The target is an S1 motif domain-containing protein from Streptosporangiaceae.

Target sequence: MSTPTETAPTIGRIVHYKLSGHDVSMINLESMQSFGGQSVIRSPAKLGDVLPAIITRTYEGSGSAVNLQVFLDGNHSYWATSRSQGTDHGQWSWPTRA

Starting antibody Fv, numbered sequentially along each chain: VH: DVQLQESGPSLVKPSQTLSLTCSVTGDSITDDLWSWIRKFPGNRLEYMGYVDDEGETEYNPSLKSRISITRDTSKNQYYLDLNSVTTEDTATYYCANGTFVYWGQGTLVTVSA VL: DIVLTQSPATLSVTPGNSVSLSCRASQSLYKYLHWYQQKSHESPRLLIKFASKLMSGIPSRFSGSGSGTDFTLSINSVETEDFGMYFCQQVFTENTTFGGGTKLEIK

Structure prediction before any mutation:
Amino acid sequence: MSTPTETAPTIGRIVHYKLSGHDVSMINLESMQSFGGQSVIRSPAKLGDVLPAIITRTYEGSGSAVNLQVFLDGNHSYWATSRSQGTDHGQWSWPTRA
Amino acid sequence: DVQLQESGPSLVKPSQTLSLTCSVTGDSITDDLWSWIRKFPGNRLEYMGYVDDEGETEYNPSLKSRISITRDTSKNQYYLDLNSVTTEDTATYYCANGTFVYWGQGTLVTVSA
Amino acid sequence: DIVLTQSPATLSVTPGNSVSLSCRASQSLYKYLHWYQQKSHESPRLLIKFASKLMSGIPSRFSGSGSGTDFTLSINSVETEDFGMYFCQQVFTENTTFGGGTKLEIK
């Protein structure tokens, strides 16, 4: 269908997203108990975890930069903004077929 | 109960490498991200970077050419090396976990000839 | 980099009175802003995460509000233990940045 390296990102496409340290910090802090409330997360996010995500915004003139709704393994999602295509931390890539 | 403590020299000469140790108790450094932050005279805070449970690092772009953060899991310690320091690197240096909830007490490092 | 401007730089208050501290961002952060307290000779302490969520163990006289570019930390009925520095931190971008701080001092 699409190839990972040549397909322009479009809203609604499903991609793989590799967590950065910033993402891990945000995800794990959000899950920590707040005053007067309870927040439950199943396991801490780890640097380099690869998760499914959906493109929610594209940016004209910024190449591969997109916003993503990242689906955590649990009852949470995480909004990652302005992330470029690639295989490094904090980058998204097209799912590959083995 | 997580506690972090910085240690290292309080005086470093220009052009040398500033080297600090963060000792962690009450948690294993393989369970979190471990950061360095510094506070300059005048109260400006600057995030420096982190090391993770696999030894991977990410650094503030402004420091990337001269910073190194490493770890020793057997000692439950992680380290900051800042190369080629100048008087502008004089600051209180803090270690902290990845969510910035647990901080060390800070150590003042003065860079002067 | 995202610039955070905190005002006022110094705020003098008599214990028992209420205060508000301002943090203004150079671009929208949505709600991705944290507040810290740092007393003399202590490390920073996270008070409020994500603009308005009070951390466990922080007194309920502290609250946070705002979104986008304008954020406020409010302290209802300041106590003597509250004097010190207050910093905001943007966590919208990976290169997190801090405001210059507001010093809360006794009048």

All structures and binding changes here are computed predictions, not laboratory measurements.

## Variant 1: CDR-L2 and CDR-L3

What does light-chain p.Phe50Trp + p.Ser56Gly + p.Phe92Ile do to the starting design?

Result: Predicted binding is reduced. In the parent, light-chain Phe50 lies against target Met26, Leu29 and Glu30, Phe92 meets target Trp79 and Thr81, and Ser56 grazes target Ser34. Reshaping both aromatic contacts may spoil the fit, but the variant cannot be placed reliably, so the cause is uncertain.

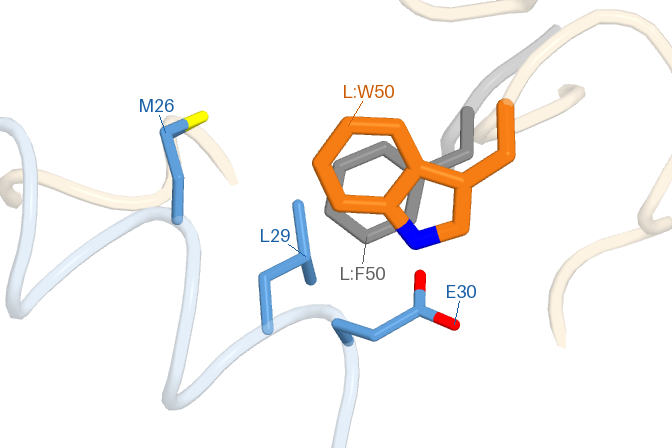
Light-chain p.Phe50Trp near target Met26, Leu29 and Glu30, with the old side chain gray, the new one orange and target residues blue. Throughout, dashed lines are the polar contacts of just the one model drawn; the text goes by what most predictions agree on, which may be fewer bonds.

## Variant 2: Glutamine and proline

How does heavy-chain p.Leu33Gln + light-chain p.Leu54Pro fare?

Result: Predicted binding is essentially unchanged, and the parent stays. Heavy-chain Gln33 keeps leucine's contact with target Gly21 and adds a hydrogen bond to its backbone. Light-chain position 54 makes no lasting contact either way, while Phe92 loses target Trp79 and Thr81. Gain and loss may cancel.

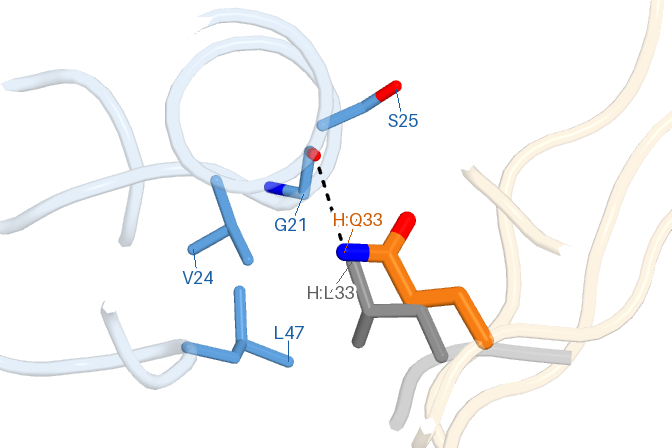
Heavy-chain p.Leu33Gln near target Gly21, Val24, Ser25 and Leu47.

## Variant 3: Both CDR3 loops and CDR-L2

What follows from heavy-chain p.Gly98Leu + light-chain p.Leu54Ile + p.Glu94Tyr?

Result: Predicted affinity is about the same, so nothing is adopted. Heavy-chain Leu98 trades glycine's backbone hydrogen bond to target Ser25 for packing against Gly21 and Ser25. Light-chain Tyr94 keeps target His22 but loses glutamate's hydrogen bond to Ser20, and Ile54 stays off the target. Added packing may offset the lost bonds.

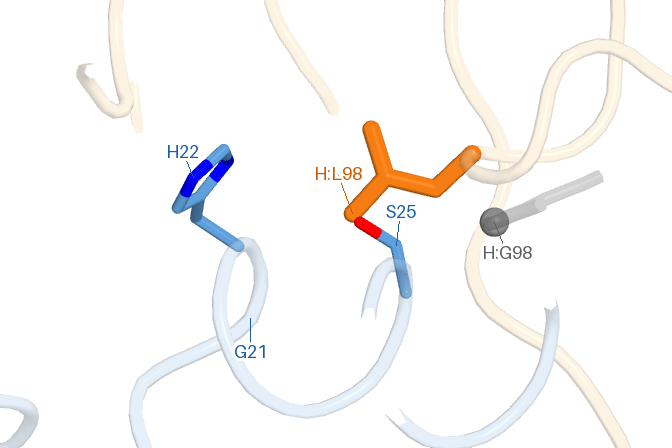
Heavy-chain p.Gly98Leu near target Gly21, His22 and Ser25.

## Variant 4: Moving an aspartate

What about heavy-chain p.Asp53Val + light-chain p.Ser56Asp + p.Phe92Tyr?

Result: The variant is predicted to bind far more weakly, with no dependable binding geometry. In the parent, heavy-chain Asp53 has no persistent contact and light-chain Ser56 only brushes target Ser34. A hydroxyl on light-chain Phe92 might crowd target Trp79 and Thr81, but no substitution is isolated.

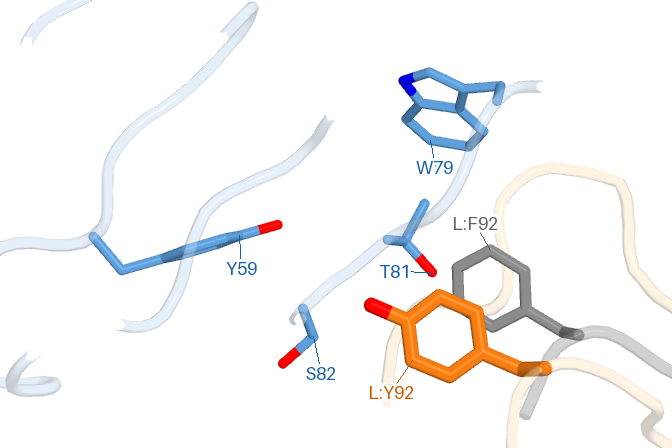
Light-chain p.Phe92Tyr near target Tyr59, Trp79, Thr81 and Ser82.

## Variant 5: Two small hydroxyls

Does heavy-chain p.Asp53Thr + light-chain p.Leu54Ser matter?

Result: Predicted binding stays about level, and the parent stands. Heavy-chain Thr53 now skims target Leu47, and neighboring Glu54 comes to rest against it. Light-chain Ser54, like leucine, has no stable contact. These additions apparently contribute little.

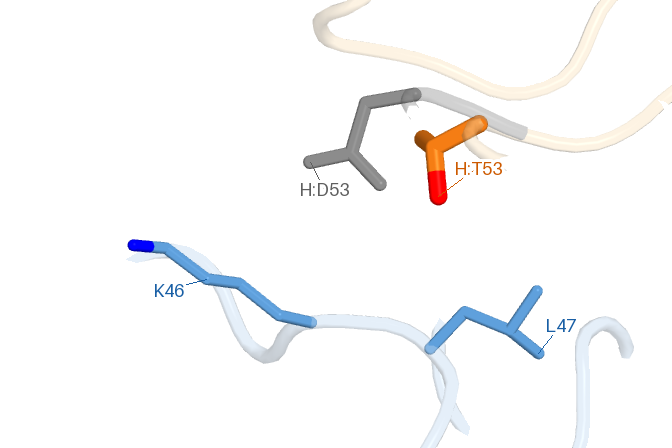
Heavy-chain p.Asp53Thr near target Lys46 and Leu47.

## Variant 6: The CDR1 loops

What happens with heavy-chain p.Leu33Tyr + light-chain p.Tyr32Ser?

Result: Predicted affinity is lower. Heavy-chain position 33 shifts from target Gly21 to Val24. Light-chain Tyr32 packs against target Met26 and Trp79, whereas the short serine holds neither. Losing that nonpolar contact is a plausible cause, although the heavy-chain substitution may contribute.

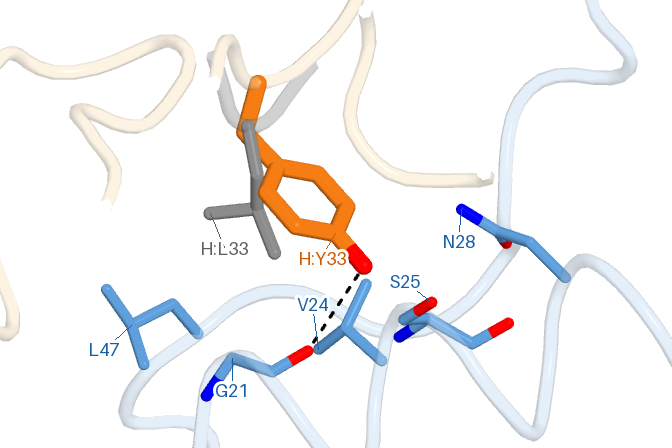
Heavy-chain p.Leu33Tyr near target Gly21, Val24, Ser25, Asn28 and Leu47.

## Variant 7: CDR-H2, CDR-H3 and CDR-L2

What is the effect of heavy-chain p.Asp53Phe + p.Thr99Asp + light-chain p.Leu54Ala?

Result: The set is predicted to destabilize the complex greatly, leaving its arrangement uncertain. Of the three parent residues, only heavy-chain Thr99 steadily touches the target, at Ser25 and Leu29. Burying a charge beside that leucine could be costly, though the bulky heavy-chain Phe53 is also a suspect.

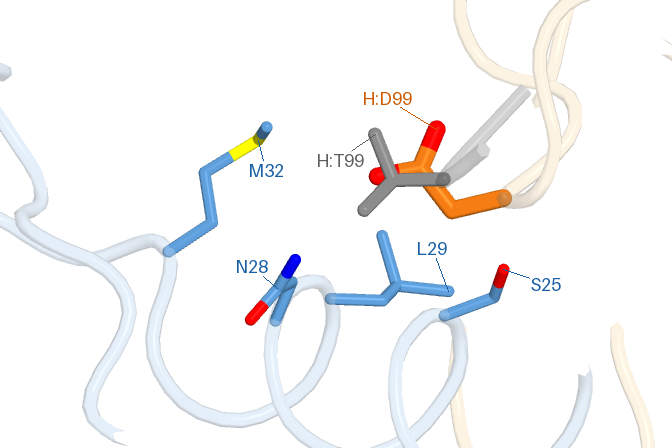
Heavy-chain p.Thr99Asp near target Ser25, Asn28, Leu29 and Met32.

## Variant 8: Across the light-chain CDRs

How does light-chain p.His34Val + p.Leu54Phe + p.Val91Glu compare with the parent?

Result: Predicted binding is sharply reduced, and no trustworthy placement emerges. In the parent, light-chain His34 contacts target Leu29, while Val91 packs against target Met26 and hydrogen-bonds through its backbone to His22. A carboxylate may suit that methionine surface poorly, but the substitutions cannot be separated.

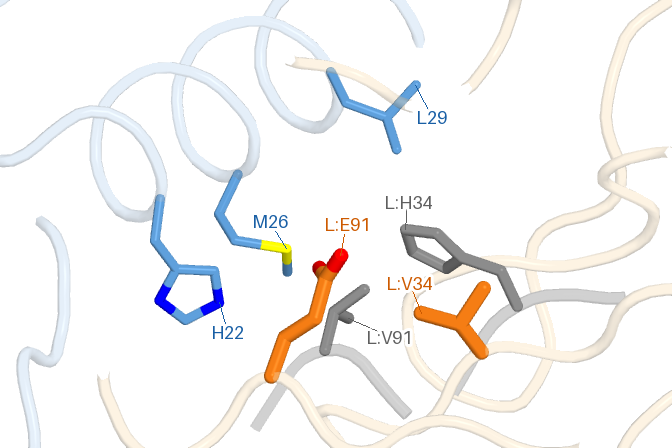
Light-chain p.Val91Glu + p.His34Val near target His22, Met26 and Leu29.

## Variant 9: Valine, lysine and tyrosine

What comes of heavy-chain p.Leu33Val + p.Gly98Lys + light-chain p.Glu94Tyr?

Result: Predicted affinity is much lower, and the new contacts cannot be established. The parent residues contact target Gly21, Ser25, and Ser20 with His22, respectively. Light-chain Tyr94 is tolerated in variant 3, so suspicion falls on the heavy chain: valine may fall short of the target helix, or lysine may bury an unpaired charge.

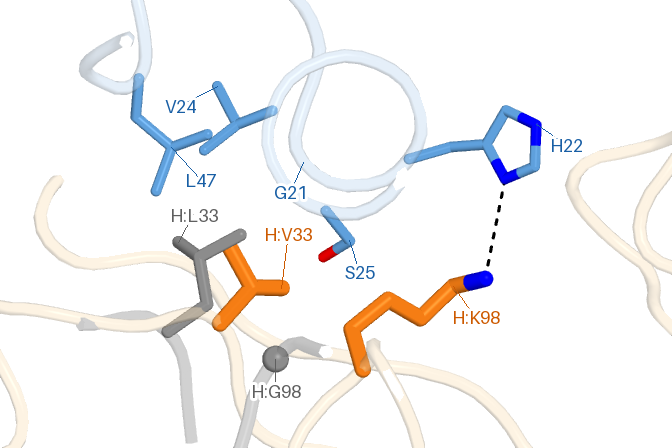
Heavy-chain p.Leu33Val + p.Gly98Lys near target Gly21, His22, Val24, Ser25 and Leu47.

## Variant 10: Along the target helix

What does heavy-chain p.Thr99Asn + light-chain p.Met55Phe + p.Val91Ser do?

Result: Predicted binding is improved, and this becomes the parent. Light-chain position 55 goes from grazing target Leu29 to packing against Met32, a good partner for an aromatic ring. Heavy-chain Asn99 and light-chain Ser91 preserve their predecessors' contacts. The new packing may outweigh what disappears: heavy-chain Gly98's hydrogen bond and the contacts of light-chain His34 and Leu46 with target Leu29.

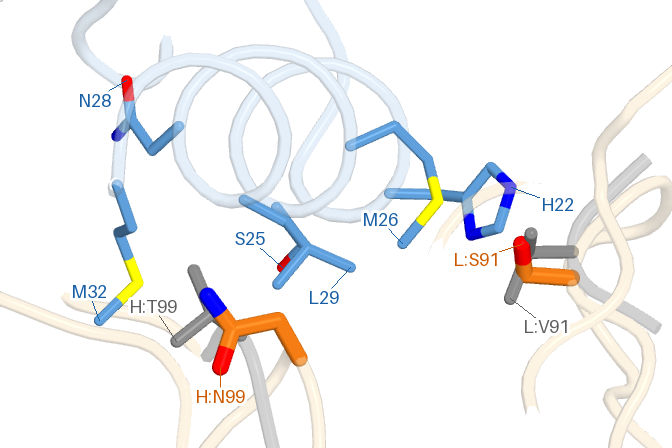
Heavy-chain p.Thr99Asn + light-chain p.Val91Ser near target His22, Ser25, Met26, Asn28, Leu29 and Met32.

## Variant 11: Leucine and glutamine

How does heavy-chain p.Gly98Leu + light-chain p.Lys53Gln affect this parent?

Result: The variant is predicted to bind more tightly and is carried forward. Heavy-chain Leu98 packs against target Ser25, which glycine only skims. Light-chain Gln53 gives up lysine's salt bridge to target Glu30, retaining just a faint contact. Unlike in variant 3, Gly98 has no hydrogen bond to lose, which may explain the difference, though neither substitution is tested alone.

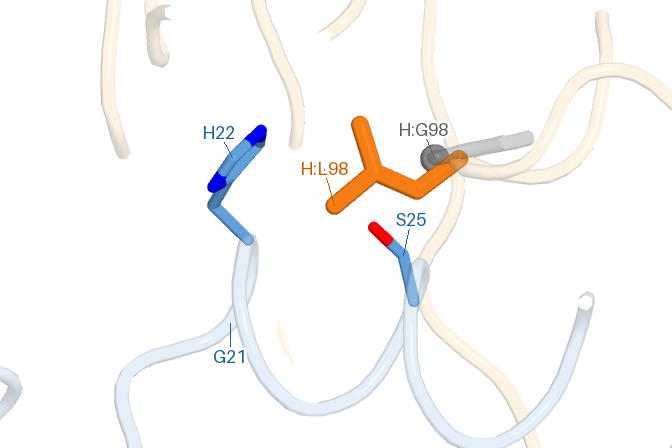
Heavy-chain p.Gly98Leu near target Gly21, His22 and Ser25.

## Variant 12: Phenylalanine in and out

What follows from heavy-chain p.Leu98Phe + light-chain p.Phe50Lys?

Result: Predicted binding is greatly reduced, with no reliable model of the complex. Phenylalanine may be too bulky where heavy-chain Leu98 meets target Ser25. Light-chain Lys50 could in principle pair with target Glu30, but it removes the ring covering Met26 and Leu29.

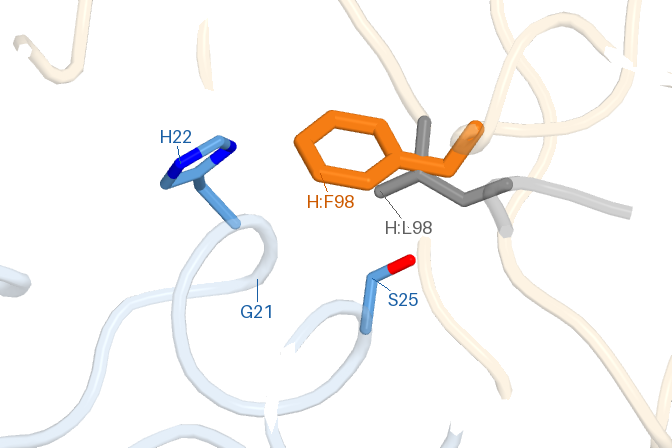
Heavy-chain p.Leu98Phe near target Gly21, His22 and Ser25.

## Variant 13: CDR-L1 and the framework

Does light-chain p.Tyr32Arg + p.Lys49Ser shift the balance?

Result: Predicted affinity is roughly unchanged, so the parent remains. Light-chain Arg32 hydrogen-bonds to the target Trp79 backbone, replacing tyrosine's now marginal contacts with Met26, Tyr78 and Trp79. Light-chain Ser49 still touches target Leu29 but loses lysine's hydrogen bonds to the backbone of Leu29, Glu30 and Met32. Light-chain Lys31 also loses its salt bridge to target Glu30. The contacts do not explain why these losses cost so little.

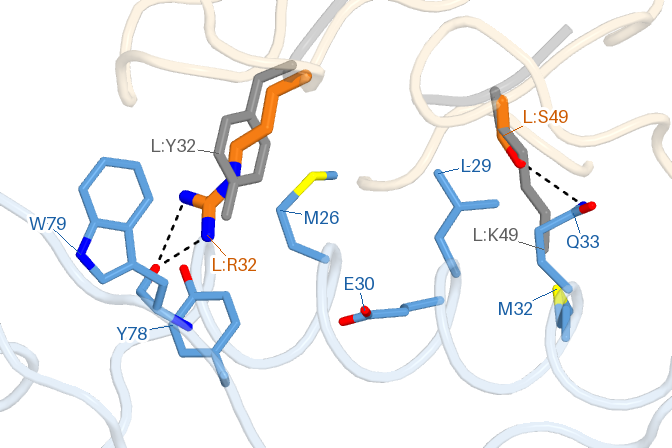
Light-chain p.Lys49Ser + p.Tyr32Arg near target Met26, Leu29, Glu30, Met32, Gln33, Tyr78 and Trp79.

## Variant 14: CDR-H2 and CDR-L1

What about heavy-chain p.Asp53Thr + p.Glu56Gly + light-chain p.Tyr30His?

Result: The set is predicted to stabilize the complex and becomes the parent. Light-chain His30 keeps a ring against target Trp79. Heavy-chain position 53 still grazes target Leu47, and position 56 has no lasting contact either way. Heavy-chain Glu54 gains target Leu47, while light-chain Ser56 loses packing with target Ser34. The same Glu54 contact brings no benefit in variant 5, so the contacts leave this gain unexplained.

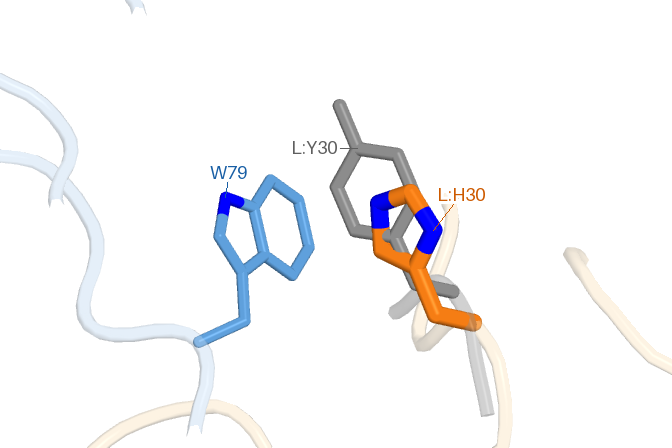
Light-chain p.Tyr30His beside target Trp79.

## Variant 15: Two reversions

What happens with light-chain p.Phe55Met + p.Ser91Val?

Result: Predicted affinity is lower. Light-chain Met55 scarcely reaches target Met32, while Val91 makes the same contacts as serine. Heavy-chain Val101 loses target Met32 and light-chain Ser56 loses a hydrogen bond to target Ser34, although light-chain His34 regains target Leu29. This supports the pair adopted in variant 10, with the phenylalanine's packing the likelier reason.

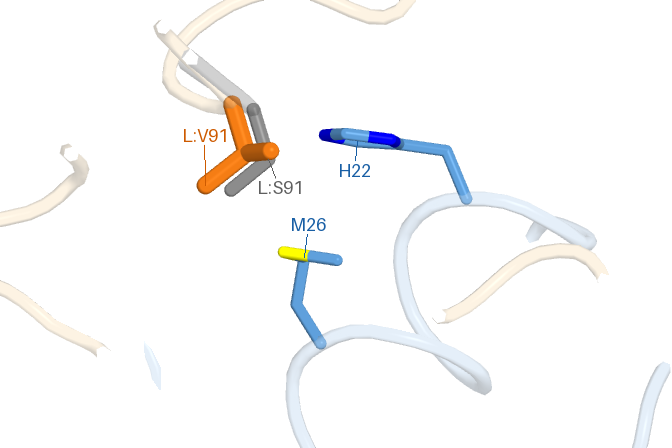
Light-chain p.Ser91Val near target His22 and Met26.

## Variant 16: Three larger side chains

How does heavy-chain p.Leu33Tyr + p.Asp52Glu + light-chain p.Phe50Trp fare?

Result: The variant is predicted to bind much more weakly. Heavy-chain Tyr33 keeps target Gly21, adding Val24 and a hydrogen bond to the Leu47 backbone, and heavy-chain Glu52 retains target Leu47. Light-chain Trp50 keeps phenylalanine's contacts and hydrogen-bonds to target Glu30. However, heavy-chain Glu54 loses its packing, light-chain Lys31 its salt bridge and Ser56 its hydrogen bond. The extra bulk may displace neighboring contacts.

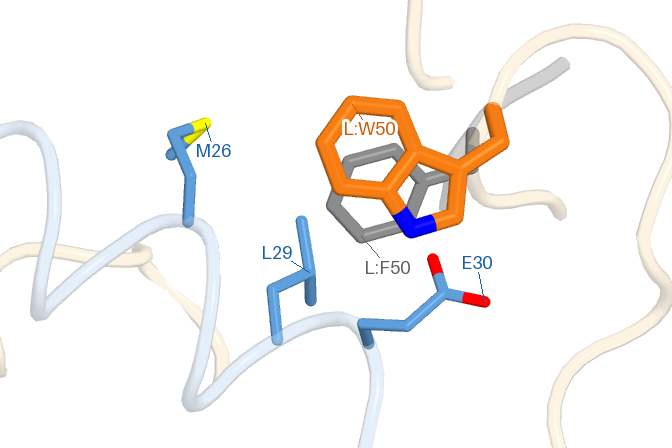
Light-chain p.Phe50Trp near target Met26, Leu29 and Glu30.

## The best design and what the predictions favor

Variant 14 is best overall, with a confidently modelled interface and much higher predicted affinity than the start. It carries heavy-chain p.Asp53Thr + p.Glu56Gly + p.Gly98Leu + p.Thr99Asn and light-chain p.Tyr30His + p.Lys53Gln + p.Met55Phe + p.Val91Ser.

Final sequence: VH: DVQLQESGPSLVKPSQTLSLTCSVTGDSITDDLWSWIRKFPGNRLEYMGYVDTEGGTEYNPSLKSRISITRDTSKNQYYLDLNSVTTEDTATYYCANLNFVYWGQGTLVTVSA VL: DIVLTQSPATLSVTPGNSVSLSCRASQSLHKYLHWYQQKSHESPRLLIKFASQLFSGIPSRFSGSGSGTDFTLSINSVETEDFGMYFCQQSFTENTTFGGGTKLEIK

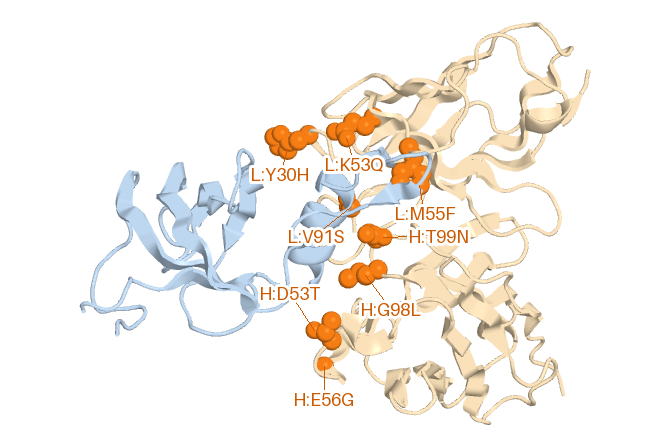
The final complex, with the target pale blue, the binder pale orange and side chains that differ from the start as orange spheres.

The predictions favor close, mostly uncharged packing along the target helix from Gly21 to Glu30 and on adjacent Met32. On the light chain, that means phenylalanine at 50 over target Met26 and Leu29, phenylalanine at 55 against Met32, and a small residue at 91 whose backbone bonds to His22. On the heavy chain, it means medium-sized side chains: Leu33 at target Gly21, Leu98 at Ser25, and neutral Asn99 at Ser25 and Leu29.

Around this core, light-chain rings at 30 and 92 meet target Trp79, and heavy-chain Asp52 and Glu54 meet target Leu47. Light-chain Lys31, Lys49 and Ser56 supply polar contacts, though both lysines' bonds can be lost in a variant of similar predicted affinity. Light-chain position 54 tolerates varied side chains.

The predictions discourage charge at heavy-chain 98 and 99 or light-chain 50 and 91, aromatic bulk at heavy-chain 33 and 98, replacing light-chain Phe50 or Phe92, and shrinking light-chain Tyr32 to serine. Each caution is an inference from combined substitutions.